Engineer: This site on a bacterial carrier domain-containing protein mixes greasy helical side chains with acidic ones and adjoining loops. How does a nanobody cover the hydrophobic part while accommodating the polar groups around it?

The target sequence: MKDQTMTPTRDAILEHLQQMLRELASDWDLGEAITPDTLLFSQLGFQSLDIVVLGTALQERYEREMPFAELFANIGQRQVRDLSVGELAEFVKEHVGVSATP

The starting nanobody: QVKLQESGGGLVQPGESLTLSCAVSVRLLIFYIMGWYRQAPGKQREMVASILGDGSTDYLDSVKGRFTVSRDNTKNTVKLQMNSLKPEDTAIYYCNAGRTNRLKASDYWGQGTQVTVSS

Co-folded model of the target and the binder:
């Protein structure tokens, strides 16, 4: 019953991301509050490698391959080359579904 | 505050192997560039091996093929497998954790572990 392999909601993904980033901010001694509008590059100081390693962690957490290389390439083509926590949650939501069959 | 604890050093004969281990007190090790450095008496500290969160590695030319760095992000440990040891590998070996965050750049160092390779 609990922990069914149902597709997580966007809000559940968002809360998980915010909690993970709060832990990271604590390790980095950042005083930044983590909200859906928080920007990974300009506010949290992420580099492109950090997105790659974050992607690895998210793919393990959700047991899904996600095209993080494509996400990073798309960010590079934007007027504002950054990514908010909320946008990351939407990306994860688009690429998770019903968990792989048992 | 990040703390690093090295272990596994000792006295060995040429050609033997050692495994160094580094325990790291962080919540999310994957976001750190981990490295092993060494310093022999009278010499400057030099990078021996590094490993990024994605598993990619780099090595000092003189240890390539003999040394292997690895990381376990769930156990927060980094290891250096040192094979075919030579007297020239004698040094204090230090674990290093570097942040990728450009807003607050800092490195963290362990106390070091002695590796002595005698003939």

Analyst: All the structures and outcomes here are computed, with no experimental measurement behind them. Numbering runs sequentially along each chain, without an antibody scheme, and mutations always refer to the binder.

At the start, Leu28, Ile30 and Phe31 of the binder's CDR1 lie against the target's helices. CDR2 touches target Leu49, while CDR3 reaches target Trp28, Asp50 and nearby loops.

Engineer: Is p.Arg27Lys with p.Phe31Arg, both in CDR1, an upgrade over the starting design?

Analyst: No, it's a predicted downgrade. Binder Arg27 originally rests against target Glu23 and Asp27, while Phe31 nestles among target Leu24, Trp28, Phe46, Asp50, Val53 and Leu54. The variant has no reliable placement. A charge in that mostly hydrophobic pocket is the likelier problem, though this pair cannot separate the mutations.

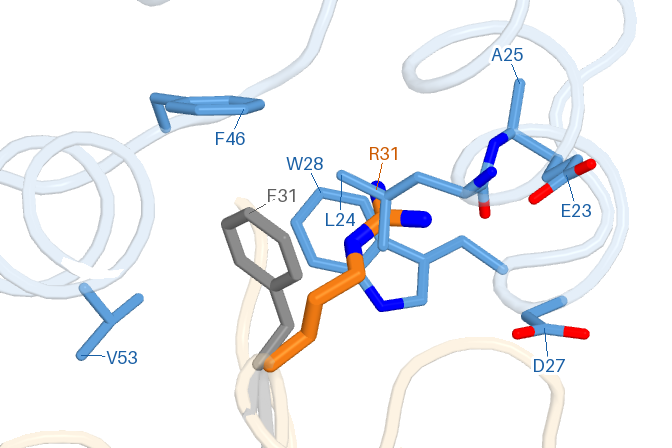
Binder p.Phe31Arg overlaid on the earlier pose near target Leu24, Trp28, Phe46 and Val53, with the old side chain gray, the new one orange and target residues blue. Dashes in these pictures mark polar contacts in a single prediction; the discussion ignores those that don't recur across predictions.

Engineer: What is the expected effect of p.Gly98Arg with p.Arg102Gly in CDR3?

Analyst: They are expected to enhance binding, and this variant becomes the current lead. Position 98 has no persistent target contact either way, and Gly102 gives up the arginine's packing on target Gln47. Binder Thr100 now touches target Leu49, but its hydrogen bond to target Gln47 goes, as do binder Asn101's contacts with target Leu44 and Gly45. These contacts don't explain the gain, and neither mutation can take sole credit.

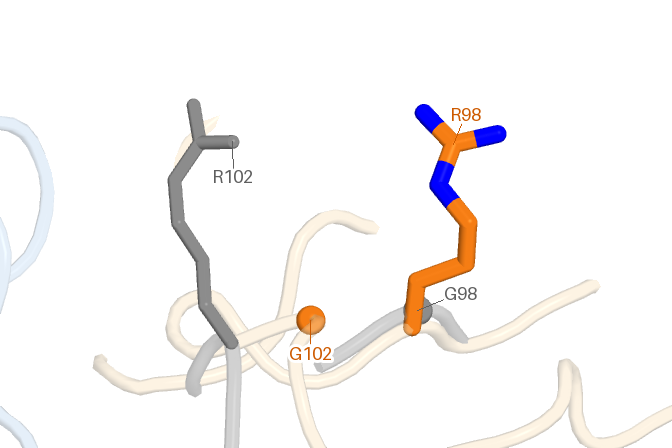
Binder p.Arg102Gly and p.Gly98Arg, with the old binder overlaid on the new pose and no target residue near enough to draw.

Engineer: Does p.Arg99Lys with p.Thr100Ser retain, exceed or fall short of the current lead's binding?

Analyst: It falls far short in the prediction. In the lead's CDR3, Arg99 lies against target Trp28 and hydrogen-bonds to its backbone, while Thr100 touches target Leu49 and bonds to target Asp50. The variant finds no convincing pose. Losing either the flat guanidinium group or threonine's methyl could matter, even though both swaps look conservative.

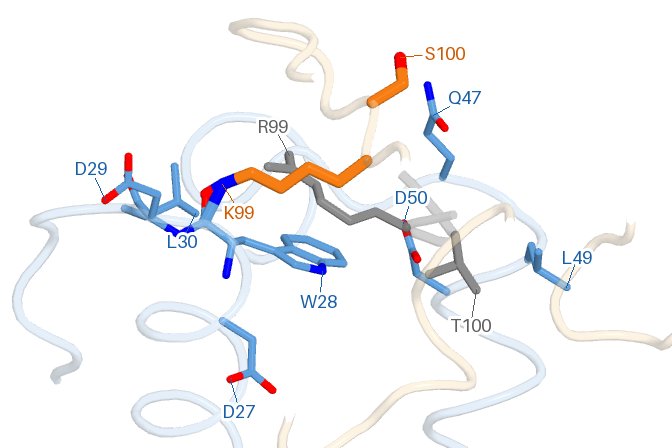
Binder p.Arg99Lys and p.Thr100Ser near target Trp28, Leu49 and Asp50.

Engineer: Gain, loss or no change from p.Ile30Leu in CDR1 with p.Gly53Ile in CDR2?

Analyst: A large predicted loss. Binder Ile30 packs against target Val53, which binder Gly53 only grazes. With both changed, the pose becomes uncertain. A bulky isoleucine may crowd that helix, or leucine's different branching may fit it poorly.

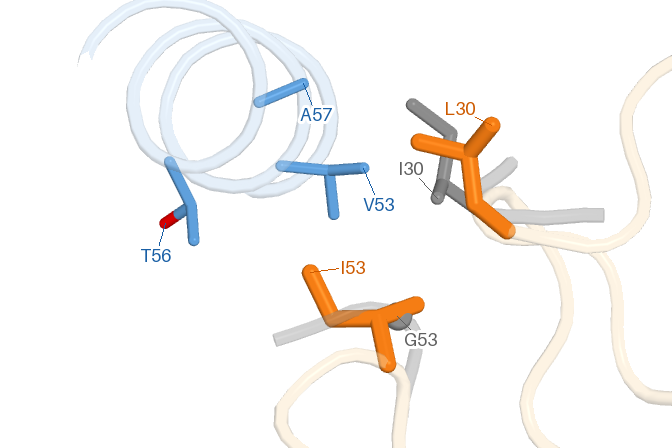
Binder p.Ile30Leu and p.Gly53Ile near target Val53, Thr56 and Ala57.

Engineer: Is p.Asp54Arg in CDR2 an upgrade over the current lead?

Analyst: No, it's a steep predicted downgrade. Binder Asp54 sits against target Val52 and Thr56, and with arginine no dependable complex emerges. The target is acidic, but these immediate neighbours are uncharged, so a long cation may add bulk without finding a partner.

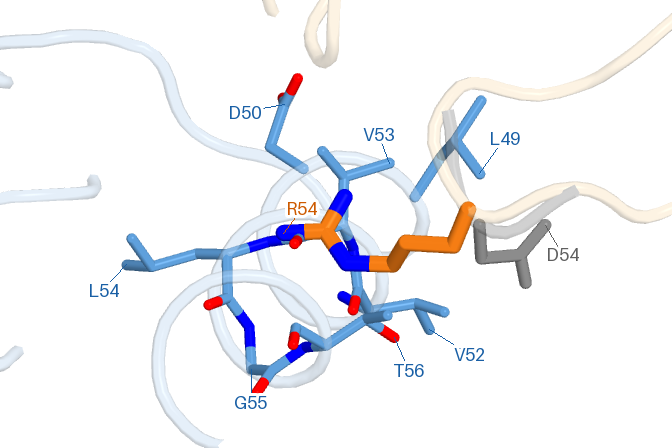
Binder p.Asp54Arg overlaid on the earlier pose near target Val52 and Thr56.

Engineer: What should we expect from p.Asn101Gly in CDR3?

Analyst: It is expected to enhance binding, and it is carried forward. Asparagine packs against target Trp28, whereas glycine just brushes target Trp28, Gly45, Gln47 and Asp50. Binder Thr100 loses touch with target Leu49, but binder Gly102 gains a backbone-to-backbone hydrogen bond with target Gly45. Removing the side chain plausibly lets the two loops meet more closely.

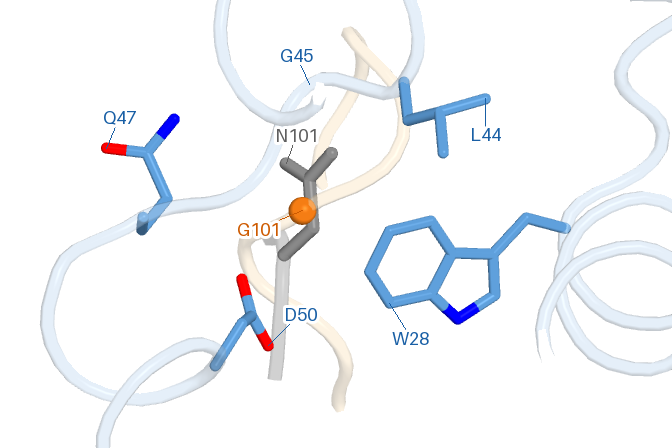
Binder p.Asn101Gly near target Trp28, Gly45, Gln47 and Asp50.

Engineer: Does p.Ser106Ala, later in CDR3, retain, exceed or fall short of the current lead?

Analyst: It exceeds it in predicted binding and takes over as lead. Neither serine nor alanine makes lasting contact with the target, so the interface offers no explanation. An effect on the loop's shape is possible.

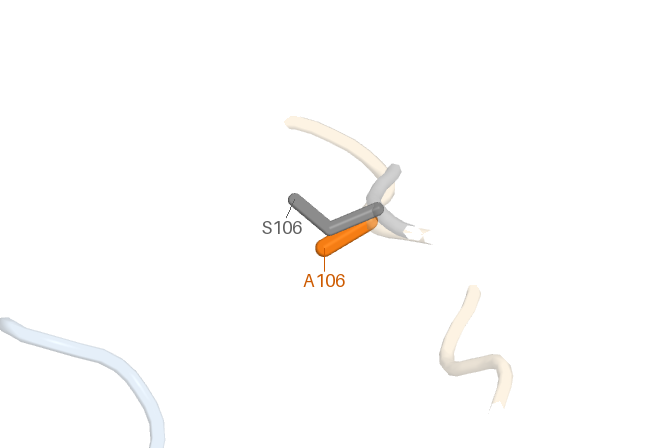
Binder p.Ser106Ala, with no target residue close enough to be shown.

Engineer: Gain, loss or no change from p.Leu28Ile in CDR1 with p.Leu103Lys in CDR3?

Analyst: A predicted gain, and both are kept. Binder Ile28 preserves the packing on target Met20, Glu23 and Leu24 and the backbone hydrogen bond to target Asp27. Binder Lys103 lies against target Leu30, as the leucine does.

The differences appear elsewhere. Binder Arg27 gains a hydrogen bond to target Ser26, binder Phe31 reaches target Met20, and binder Asp54 packs against target Thr56, while binder Gly102 loses a backbone bond with target Leu44. CDR1 may be seated more snugly, but I can't assign that to either mutation.

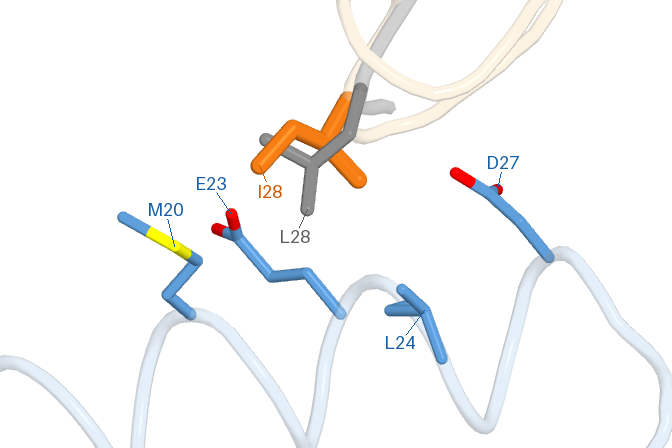
Binder p.Leu28Ile near target Met20, Glu23, Leu24 and Asp27.

Engineer: Is p.Arg27Ser with p.Arg99Tyr an upgrade?

Analyst: No, it's a major predicted downgrade. Binder Arg27 in CDR1 engages target Glu23, Ser26 and Asp27, and binder Arg99 in CDR3 rests on target Trp28. Without them the nanobody has no well-defined placement. Removing two positive charges beside an acidic surface could be costly, as could serine's short reach or tyrosine's rigid ring.

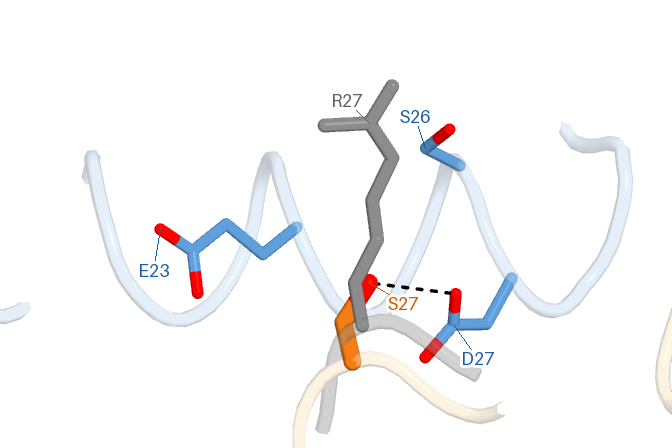
Binder p.Arg27Ser near target Glu23, Ser26 and Asp27.

Engineer: What is the expected effect of p.Gly101Asn, restoring the original CDR3 residue?

Analyst: It is expected to diminish binding sharply. Asparagine again packs against target Trp28, and binder Thr100 gains a hydrogen bond to target Asp50, but binder Lys103 leaves target Leu30. The side chain may displace the rest of the loop, which fits the earlier preference for glycine.

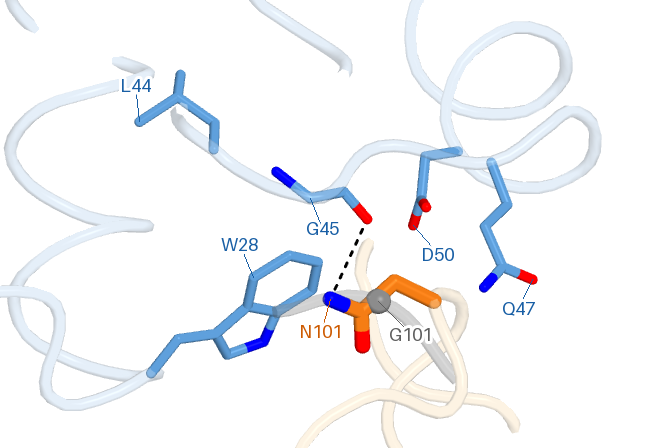
Binder p.Gly101Asn near target Trp28, Gly45, Gln47 and Asp50.

Engineer: Does p.Val26Lys in CDR1 retain, exceed or fall short of the current lead?

Analyst: It falls well short in predicted binding. Valine only skims target Asp27, whereas lysine packs against it and forms a salt bridge. However, neighbouring binder Arg27 loses its packing and backbone bond with target Asp27, along with its bond to target Ser26. The new ion pair seems to cost more than it supplies.

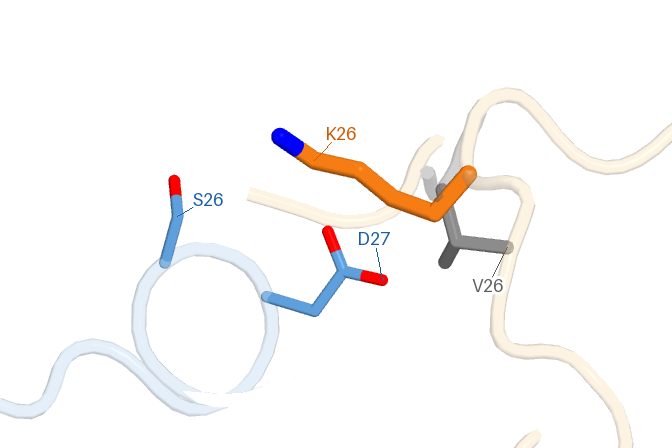
Binder p.Val26Lys near target Ser26 and Asp27.

Engineer: Gain, loss or no change from p.Phe31Leu in CDR1?

Analyst: A large predicted loss. Binder Phe31 spans the pocket formed by target Met20, Leu24, Trp28, Phe46, Asp50, Val53 and Leu54, and the leucine variant cannot be placed with confidence. Hydrophobicity alone appears insufficient. The ring's size and flat shape probably matter, consistent with the result for the arginine-containing pair.

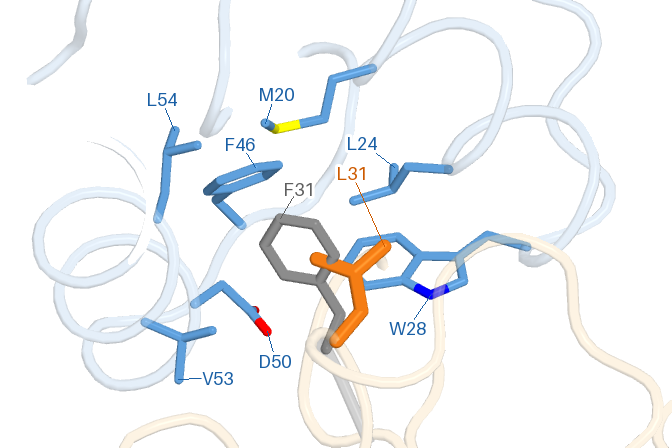
Binder p.Phe31Leu overlaid on the earlier pose among target Met20, Leu24, Trp28, Phe46, Val53 and Leu54.

Engineer: Is p.Gly102Asp in CDR3 an upgrade?

Analyst: No, it's a severe predicted downgrade. Binder Gly102 bonds backbone to backbone with target Gly45, and aspartate leaves the binding mode unresolved. A side chain may obstruct that close approach or restrict the turn, and a negative charge may also suit this acidic target poorly.

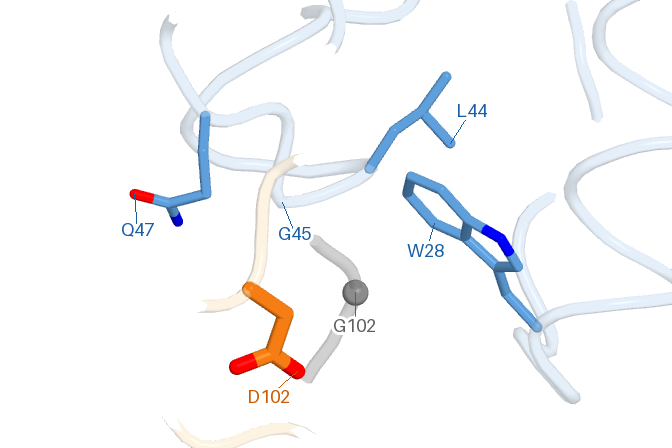
Binder p.Gly102Asp overlaid on the earlier pose near target Leu44, Gly45 and Gln47.

Engineer: What is the expected effect of p.Gly101Ser in the same loop?

Analyst: It is expected to diminish binding. Where glycine makes only glancing contacts, serine packs against target Trp28 and hydrogen-bonds to target Asp50. Binder Thr100 also gains bonds to target Gln47, but binder Phe31 loses target Met20. As with asparagine, a side chain here may shift the fit elsewhere, outweighing the added hydrogen bonds.

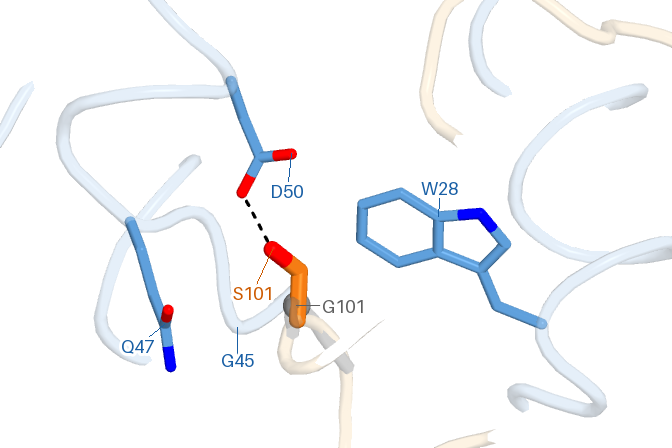
Binder p.Gly101Ser near target Trp28, Gln47 and Asp50.

Engineer: Does p.Ile28Tyr in CDR1 retain, exceed or fall short of the current lead?

Analyst: It falls far short in the model. Tyrosine keeps the contacts with target Met20, Glu23 and Asp27 and adds a hydrogen bond to target Glu23, but no longer packs against target Leu24. Binder Arg27 trades its bond to target Ser26 for a salt bridge with target Glu23, and binder Asp54 leaves target Thr56. The larger ring probably sits less deeply than leucine or isoleucine.

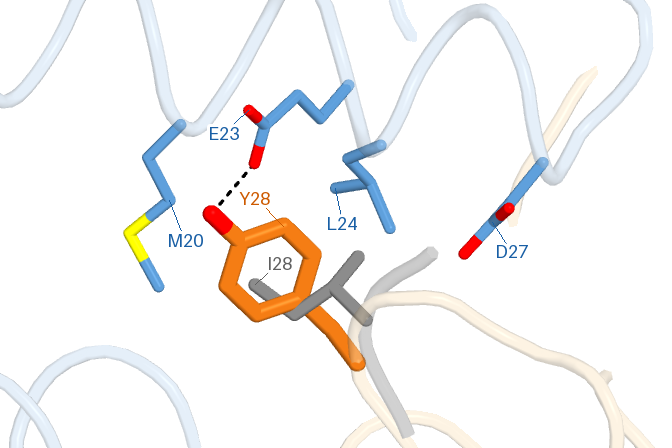
Binder p.Ile28Tyr near target Met20, Glu23, Leu24 and Asp27.

Engineer: Gain, loss or no change from p.Arg27Lys alone?

Analyst: Essentially no predicted change, so the lead keeps arginine. Lysine preserves the contacts with target Glu23, Ser26 and Asp27, including the hydrogen bonds. Either long cation seems to serve. That points toward p.Phe31Arg as the problem in the first variant, although the background differs.

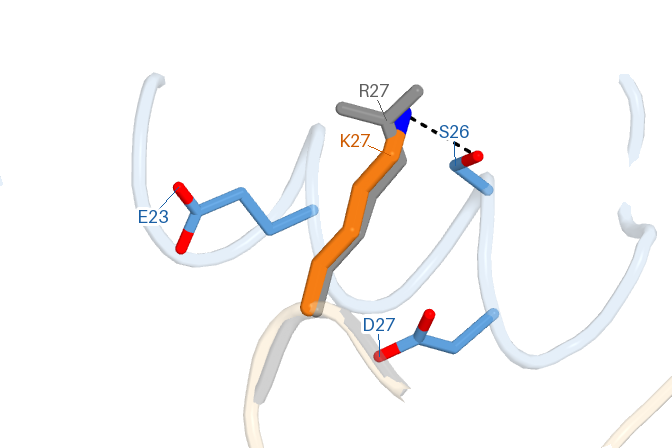
Binder p.Arg27Lys near target Glu23, Ser26 and Asp27.

Engineer: Which design is best overall?

Analyst: The one carrying p.Leu28Ile, p.Gly98Arg, p.Asn101Gly, p.Arg102Gly, p.Leu103Lys and p.Ser106Ala. It is predicted to bind far better than the start, with a confidently modelled interface.

The final sequence: QVKLQESGGGLVQPGESLTLSCAVSVRILIFYIMGWYRQAPGKQREMVASILGDGSTDYLDSVKGRFTVSRDNTKNTVKLQMNSLKPEDTAIYYCNARRTGGKKAADYWGQGTQVTVSS

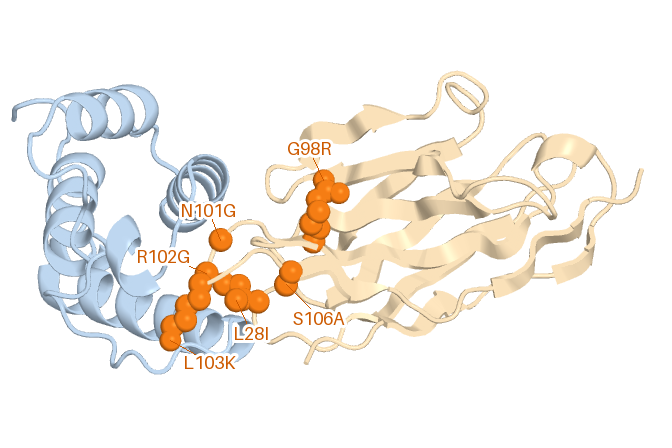
The whole final complex, with the target pale blue, the binder pale orange and side chains that differ from the start as orange spheres.

Engineer: So what does this target want from a binder?

Analyst: The predictions favor a CDR1 with phenylalanine at 31 filling the hydrophobic pocket, a branched aliphatic residue at 28 against target Met20 and Leu24, and arginine or lysine at 27 along the acidic rim. In CDR3, they favor glycines at 101 and 102, apparently letting the backbone meet target Gly45. Binder Ala106 helps for unclear reasons.

Binder Ile30, Ile33, Asp54, Arg99 and Lys103 complete the interface against target Val53, Leu49, Thr56, Trp28 and Leu30 respectively. Of those, only Asp54 is probed alone.

The predictions disfavor a smaller or charged residue at binder position 31, tyrosine at 28, lysine at 26, arginine at 54, and side chains at 101 or 102. An added salt bridge or hydrogen bond does not appear to pay here when it disturbs the existing fit.